Mutating a minibinder against a bacterial zinc transporter

The target was a zinc transporter from bacteria.

Target sequence: MNHHHHHEDTHIEDHDSLSEKEKLGKLFQYWIKHNEDHVKTYLEWSKKADIEGLKDVISILEEASELTMSINKLFKEAKKRLL

Starting binder sequence: SSEEKSSSSPEILIDFFEDFDSFFARQFAILSFYLRNTNGNDSGDDDDDDVADIIAKIFRLFTRVFDKIENNLGRIASIFRSLQRSSDDEDDDD

In silico complex, binder last:
Amino acid sequence: MNHHHHHEDTHIEDHDSLSEKEKLGKLFQYWIKHNEDHVKTYLEWSKKADIEGLKDVISILEEASELTMSINKLFKEAKKRLL
Amino acid sequence: SSEEKSSSSPEILIDFFEDFDSFFARQFAILSFYLRNTNGNDSGDDDDDDVADIIAKIFRLFTRVFDKIENNLGRIASIFRSLQRSSDDEDDDD
Repeated sequence: MNHHHHHEDTHIEDHDSLSEKEKLGKLFQYWIKHNEDHVKTYLEWSKKADIEGLKDVISILEEASELTMSINKLFKEAKKRLL
Repeated sequence: SSEEKSSSSPEILIDFFEDFDSFFARQFAILSFYLRNTNGNDSGDDDDDDVADIIAKIFRLFTRVFDKIENNLGRIASIFRSLQRSSDDEDDDD
């Protein structure tokens, strides 16, 4: 358990070993996770705005969260069709 | 945890905006290039056209998110500054 997981999995030359579809799938997974972090940030900011009773800011941040969740739904669909 | 103790300051909004803009330019350019290049190499796949359409829709949704944050950046930053000062000034009332 003390070993780093990244230590030796780079033996593979990735110029022809990985398909373009596999590379795109990994990018979609990365974006999904990154967008989850954005949703958490928007909701955190929305909670702070709610403490102040700032309805306009809450609405903006909630819409940004909803749009970002829709983006993730699309990334998941794109990944599914790609593989 | 990320040290987001300053998450209520304008610096956090600026940092988020810069990260978001840089991420857009790098990743979507790469993604668009891969999809167009893959279509040229692997013609005849209907799924690739569907994926390209989905990516275009994702880009439009990202742009909408970006516009909402950018168009309201001053109000959002001002509110978080007010939150920091309000919790010190108004509640304390000293």

All structures and changes in binding described here were computed, not measured.

1. The first variant changed binder isoleucine 12 to leucine, arginine 75 to tyrosine and phenylalanine 80 to valine. Ile12 had touched target Trp45, Arg75 had formed a salt bridge with target Asp56, and Phe80 had rested against target Trp45 and Lys48. Introducing these mutations gave a decline in predicted binding. Leu12 and Val80 made no lasting contact, and Tyr75 only grazed target Asp56 and Ile60. Reduced cover over the tryptophan and the missing charge pair may both have contributed.

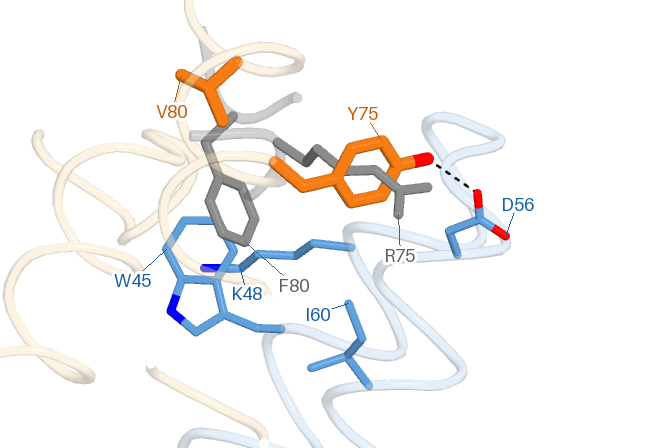
Arginine 75 to tyrosine and phenylalanine 80 to valine, with old side chains gray, new ones orange, and target Trp45, Lys48, Asp56 and Ile60 blue. These views use one predicted model apiece and draw its polar contacts as dashes; some don't hold up in repeat predictions, and the text doesn't count them.

2. Again from the starting binder, phenylalanines 16 and 23 were changed to glycine and leucine 83 to threonine. On the target, the first ring had contacted His38 and Trp45, the second Tyr30 and Trp31, and the leucine Glu52. Checked in silico, the variant looked about as good as the start and was set aside. Neither glycine reached the target, but Thr83 hydrogen-bonded to target Glu52. Nearby rings may have compensated, as binder Phe17 met target Tyr42, and binder Phe20 and Phe24 met target Trp31.

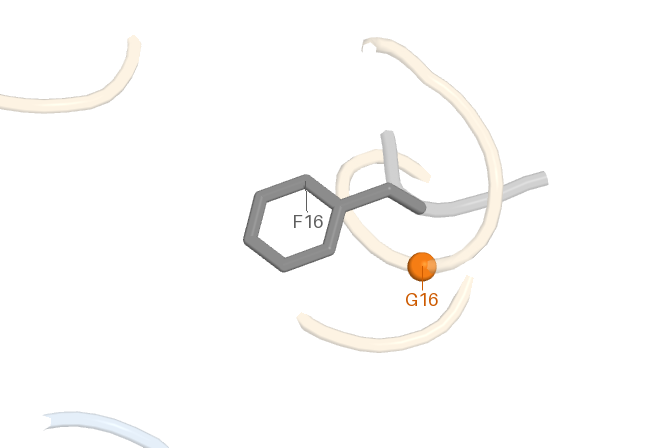
Phenylalanine 16 to glycine, with the old binder overlaid on the new pose and no target residue near enough to draw.

3. Binder serine 6 was changed to isoleucine, leucine 13 to isoleucine and asparagine 37 to arginine. Only Leu13 had held a steady contact, with target Trp45. The mutations were predicted to leave the binder holding the target more tightly, and this variant became the working design. Ile13 stayed on the tryptophan, Arg37 brushed target Glu20, and Ile6, in a loop, made no regular contact. Binder Ile30 gained target Trp31 and binder Ile79 gained target Lys48, so the benefit may have been indirect; it could not be assigned to one mutation.

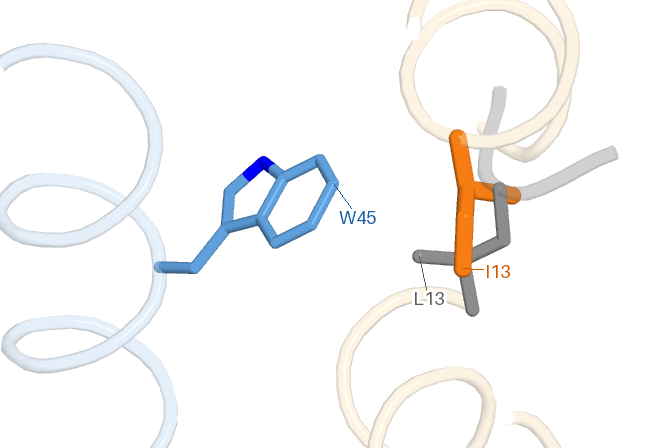
Leucine 13 to isoleucine, beside target Trp45.

4. The next variant changed binder phenylalanine 16 to leucine and isoleucine 76 to leucine. In the working design, Phe16 lay against target His38, Thr41, Tyr42 and Trp45, and Ile76 against target Trp45 and Leu61. For predicted binding, the pair was inconsequential and was not kept. The binder shifted, with Leu16 retaining target Thr41 and Trp45 and Leu76 moving to target Val57 and Ile60. New contacts from binder Ile6 around the tryptophan may have offset the loss of the ring.

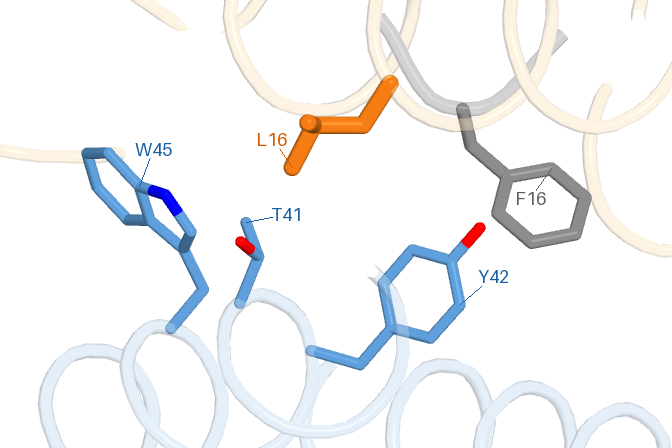
Phenylalanine 16 to leucine near target Thr41, Tyr42 and Trp45, with the old binder overlaid on the new pose.

5. Binder phenylalanine 16 was changed to histidine, and leucine 83, which had touched target Lys48, to alanine. Introducing the two lowered modelled binding. His16 touched target His38 and hydrogen-bonded to target Tyr42 but no longer reached the tryptophan, while Ala83 fell out of contact. Binder Ile30 also left target Leu27 and Trp31, suggesting that the new bond did not repay the wider loss of nonpolar packing.

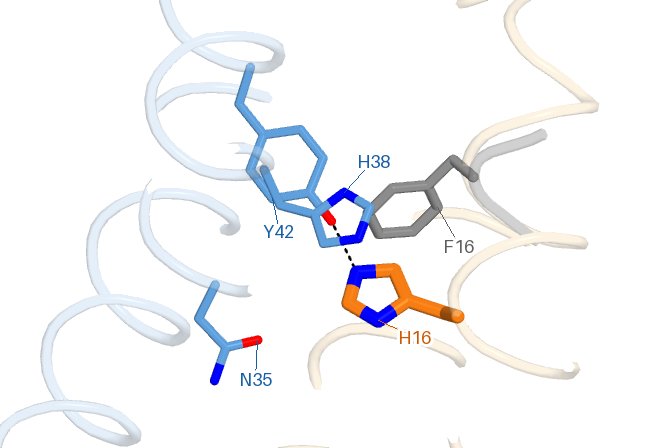
Phenylalanine 16 to histidine near target Asn35, His38 and Tyr42, with the old binder overlaid on the new pose.

6. Binder phenylalanine 16 was changed to aspartate, and aspartate 19, which had hydrogen-bonded to target His34 and His38, to leucine. In silico, this looked like a large downgrade. Asp16 took over both histidines, and Leu19 found no steady partner. The polar bonds were thus relocated while the ring's packing went largely unreplaced, which may explain why this fared worse than the glycine variant, where other rings stepped in.

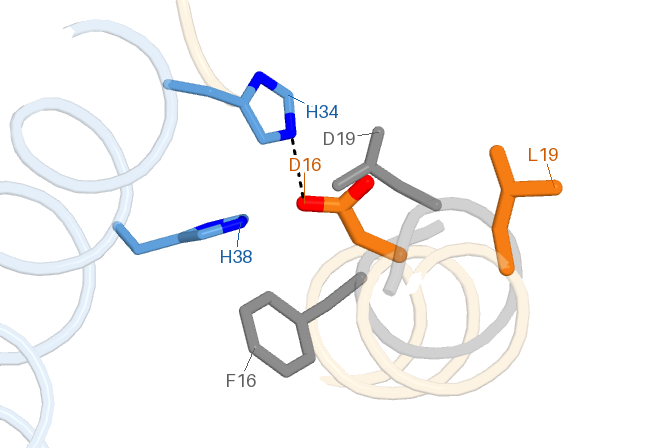
Phenylalanine 16 to aspartate and aspartate 19 to leucine near target His34 and His38, with the old binder overlaid on the new pose.

7. Binder phenylalanine 16 was changed to methionine and phenylalanine 80 to tyrosine; both rings had touched target Trp45. The variant was predicted to bind far less tightly. Met16 kept target Thr41, Tyr42 and Trp45, but Tyr80 moved to target Val57, the pose shifted, and binder Asp19 lost its bond to target His38. The added hydroxyl may have suited this nonpolar patch poorly, although neither mutation was tested alone.

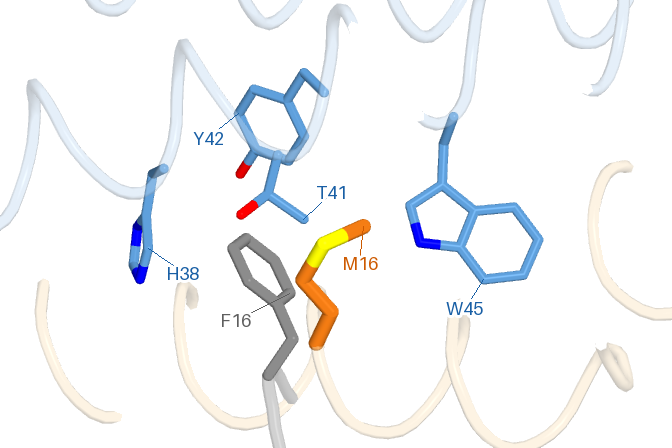
Phenylalanine 16 to methionine, with target His38, Thr41, Tyr42 and Trp45.

8. Binder isoleucines 30 and 54 were each changed to valine. The first had contacted target Leu27 and Trp31, and the second target Leu74, Glu77, Ala78 and Arg81. For computed binding, the shortening made little difference, and it was not adopted. Val30 kept only the tryptophan, whereas Val54 kept every partner. Both sites appeared to tolerate a slightly smaller branched side chain.

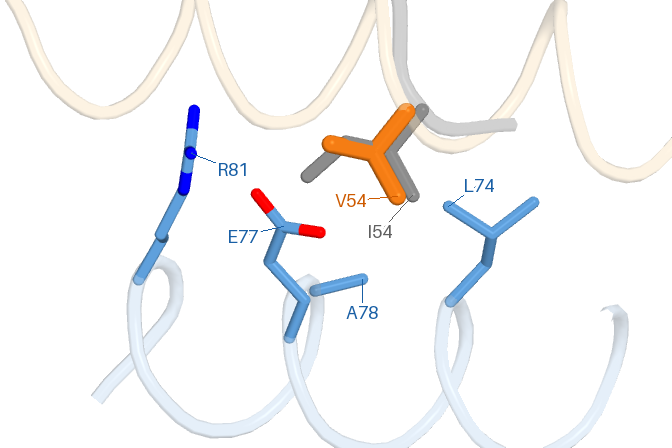
Isoleucine 54 to valine, with target Leu74, Glu77, Ala78 and Arg81.

9. In the binder's second helix, valine 51 was changed to methionine and phenylalanine 62 to leucine. Val51 had touched target Leu82, and Phe62 target Ile71 and Phe75. Introducing the pair gave a large improvement in predicted binding, and the variant became the working design. Met51 spanned target Ala78, Arg81 and Leu82, while Leu62 retained only target Ile71. The long, flexible methionine plausibly covered the end of the target helix better, though the smaller leucine may also have eased the fit.

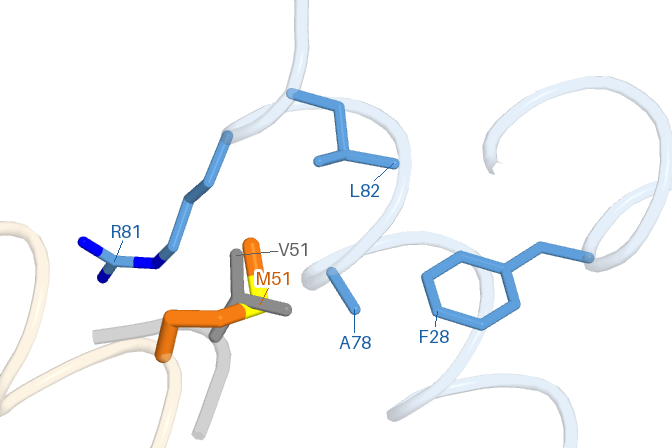
Valine 51 to methionine, with target Phe28, Ala78, Arg81 and Leu82.

10. Binder asparagine 41 was changed to aspartate and lysine 68 to arginine. Asn41 sat in a loop without steady target contact; Lys68 had touched target Ile60 and formed a salt bridge with target Glu63. The computational check pointed to a large downgrade. Asp41 remained unengaged, and Arg68 kept the bridge but traded target Ile60 for Leu67. The binder shifted, parting its Arg75 from target Asp56 and its Ile54 from target Leu74, possibly to accommodate arginine's bulkier tip.

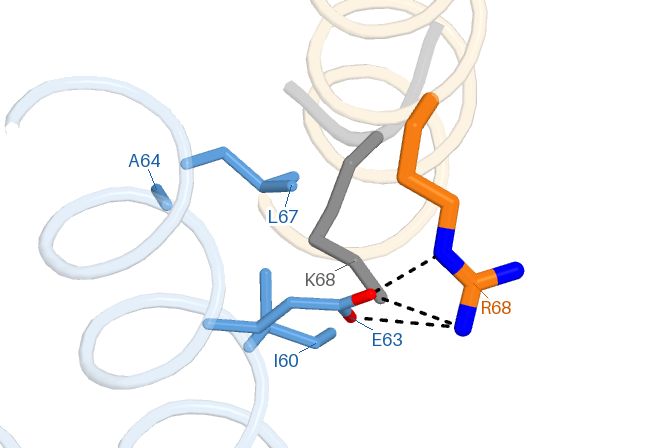
Lysine 68 to arginine, with target Ile60, Glu63, Ala64 and Leu67.

11. Binder lysine 68 to arginine was next combined with valine 65 to threonine and asparagine 72 to leucine. Val65 had rested on target Leu67, and Asn72 on target Ile60. The binder was predicted to hold less tightly. Thr65 added target Ile71 and Leu72 added target Glu63 and Ala64, but the pose moved and binder Arg68 and Arg75 were left without salt bridges. The extra packing apparently did not offset these disruptions.

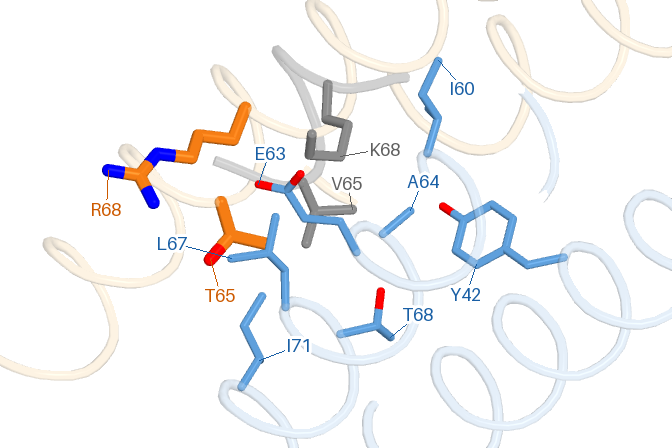
Valine 65 to threonine and lysine 68 to arginine, with target residues including Ile60, Glu63, Leu67 and Ile71.

12. The binder's loop mutation, asparagine 41 to aspartate, was paired with isoleucine 54 to leucine. Ile54 had contacted target Leu74, Glu77, Ala78 and Arg81. For modelled binding, the pair was about neutral and was not retained. Asp41 again had no steady partner, and Leu54 gave up only target Leu74, consistent with some freedom of shape at this site. The bridge from binder Arg75 to target Asp56 also disappeared, suggesting that it was not essential.

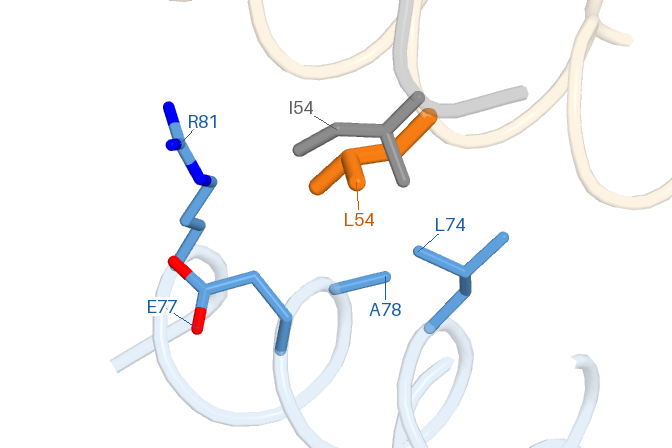
Isoleucine 54 to leucine, with target Leu74, Glu77, Ala78 and Arg81.

13. Binder isoleucine 12 and phenylalanine 20 were changed to alanine, and asparagine 41 to aspartate. Only Phe20 had reached the target, lightly, at His38 and Tyr42. Introducing these mutations produced a steep decline in predicted binding. Contacts at the mutated sites were unchanged and did not explain it. Binder Asp19, however, lost its bonds to target His34 and His38, so the larger side chains may have helped position the binder's first helix.

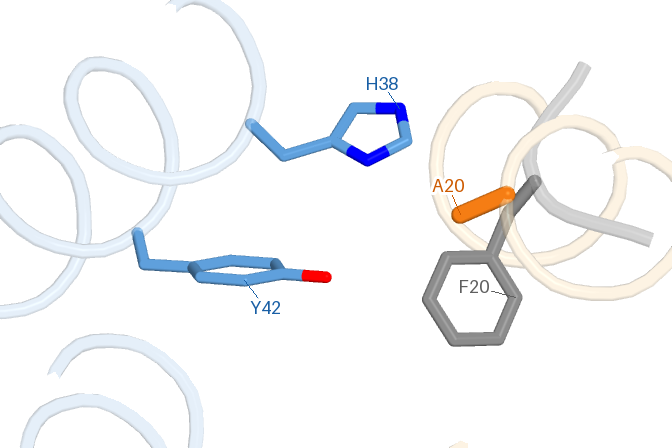
Phenylalanine 20 to alanine, with target His38 and Tyr42.

14. Binder leucine 31 was changed to tyrosine, leucine 62 to asparagine and phenylalanine 80 to arginine. On the target, the leucines had touched Trp31 and Ile71 respectively, and the phenylalanine Trp45 and Lys48. Checked in silico, the variant looked far weaker. Tyr31 moved to target Leu24, Asn62 scarcely reached target Ile71, and Arg80 made no lasting contact. Polar side chains probably suited these nonpolar surfaces poorly, and target Lys48 may have repelled the arginine.

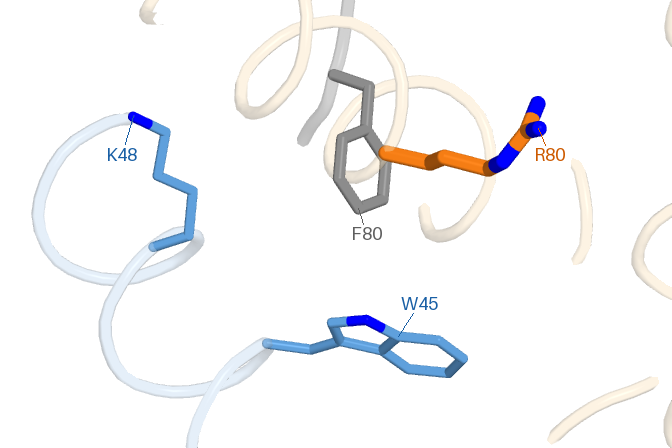
Phenylalanine 80 to arginine, with target Trp45 and Lys48.

15. Binder asparagine 41, in the loop, was changed to aspartate, and asparagine 72, which lay against target Ile60, to leucine. The result was expected to bind much less tightly. Asp41 stayed out of contact and Leu72 kept the same partner, but the pose shifted, separating binder Lys68 from target Ile60 and binder Ile76 from target Trp45. Because Asp41 had been tolerated in variant 12, the leucine was the likelier cause, though its own contacts did not show why.

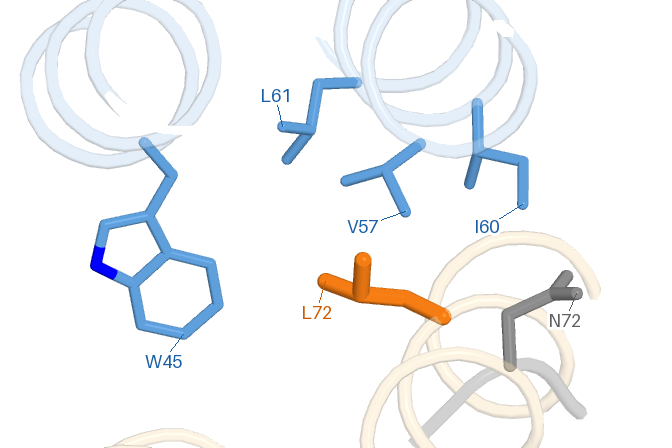
Asparagine 72 to leucine, with target Trp45, Val57, Ile60 and Leu61.

16. Binder lysine 68 was changed to arginine and isoleucine 79 to lysine. Lys68 had engaged target Ile60 and Glu63, and Ile79 had nestled among target Trp45, Lys48, Ala49 and Val57. For predicted binding, the pair was harmful. Arg68 kept the salt bridge but lost target Ile60, while Lys79 only skimmed target Leu54. A charged group was probably unwelcome in that largely nonpolar pocket, although the arginine may have shared the cost.

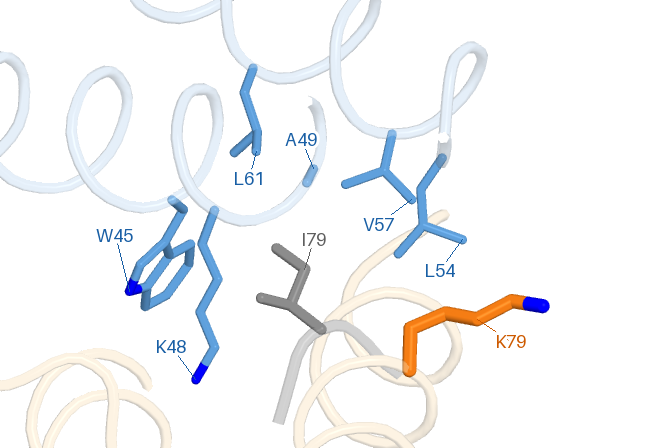
Isoleucine 79 to lysine, with target residues including Trp45, Lys48, Ala49, Leu54 and Val57.

17. Binder phenylalanines 16 and 20 were changed to glycine and isoleucine 54 to leucine. Phe16 had covered the target patch from His38 to Trp45, with Phe20 at its edge, and Ile54 the patch from target Leu74 to Arg81. Introducing the set gave a large decline in computed binding. Neither glycine held a contact, Leu54 kept only target Ala78, and binder Phe23 lost target Asn35 and His38. Since Leu54 had been tolerated earlier, the glycines were the likelier cause, removing packing and perhaps loosening the helix.

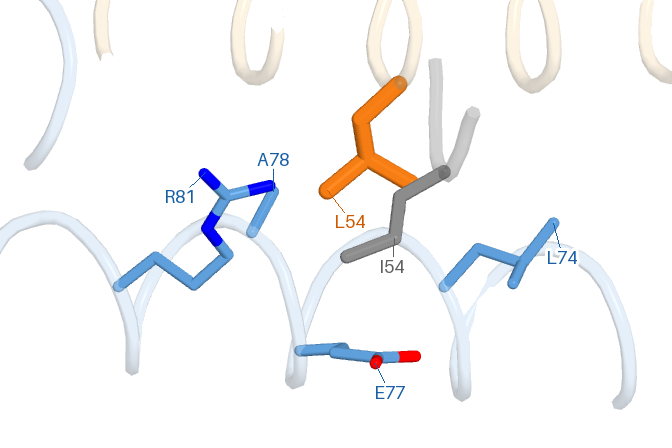
Isoleucine 54 to leucine, beside target Leu74, Glu77, Ala78 and Arg81.

The best design was variant 9, which was predicted to bind far better than the start and had a confidently modelled interface. It carried serine 6 to isoleucine, leucine 13 to isoleucine, asparagine 37 to arginine, valine 51 to methionine and phenylalanine 62 to leucine.

Final binder sequence: SSEEKISSSPEIIIDFFEDFDSFFARQFAILSFYLRRTNGNDSGDDDDDDMADIIAKIFRLLTRVFDKIENNLGRIASIFRSLQRSSDDEDDDD

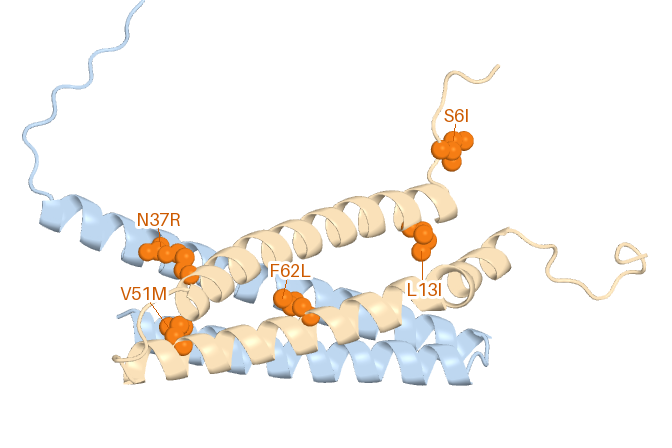
The final complex, with the target pale blue, the binder pale orange and the side chains that differ from the start as orange spheres.

Overall, the predictions favored two binder helices presenting a long nonpolar face. Binder Ile13, Phe16, Ile76, Ile79 and Phe80 gathered around target Trp45, and binder Phe23, Ile30 and Leu31 around target Trp31. Binder Met51, Ile54, Ile58, Leu61, Leu62 and Val65 followed the target helix between Leu67 and Leu82. The largest gain came there, from methionine at 51 together with leucine at 62, while position 54 accepted valine or leucine in otherwise mild variants. Polar pairs bordered this face, joining binder Asp19 to target His34 and His38, binder Asp50 to target Arg81, binder Lys68 to target Glu63 and, less critically, binder Arg75 to target Asp56.

The predictions disfavored variants with charged or polar side chains at binder positions 16, 62 or 79, a replacement for Phe80, arginine at 68, leucine at 72, or a very small residue at 20. Each was tested only alongside other mutations, so these cautions remain inferences. They point to keeping the target's nonpolar patches covered and to preserving even lightly engaged binder residues that may hold the helices in place.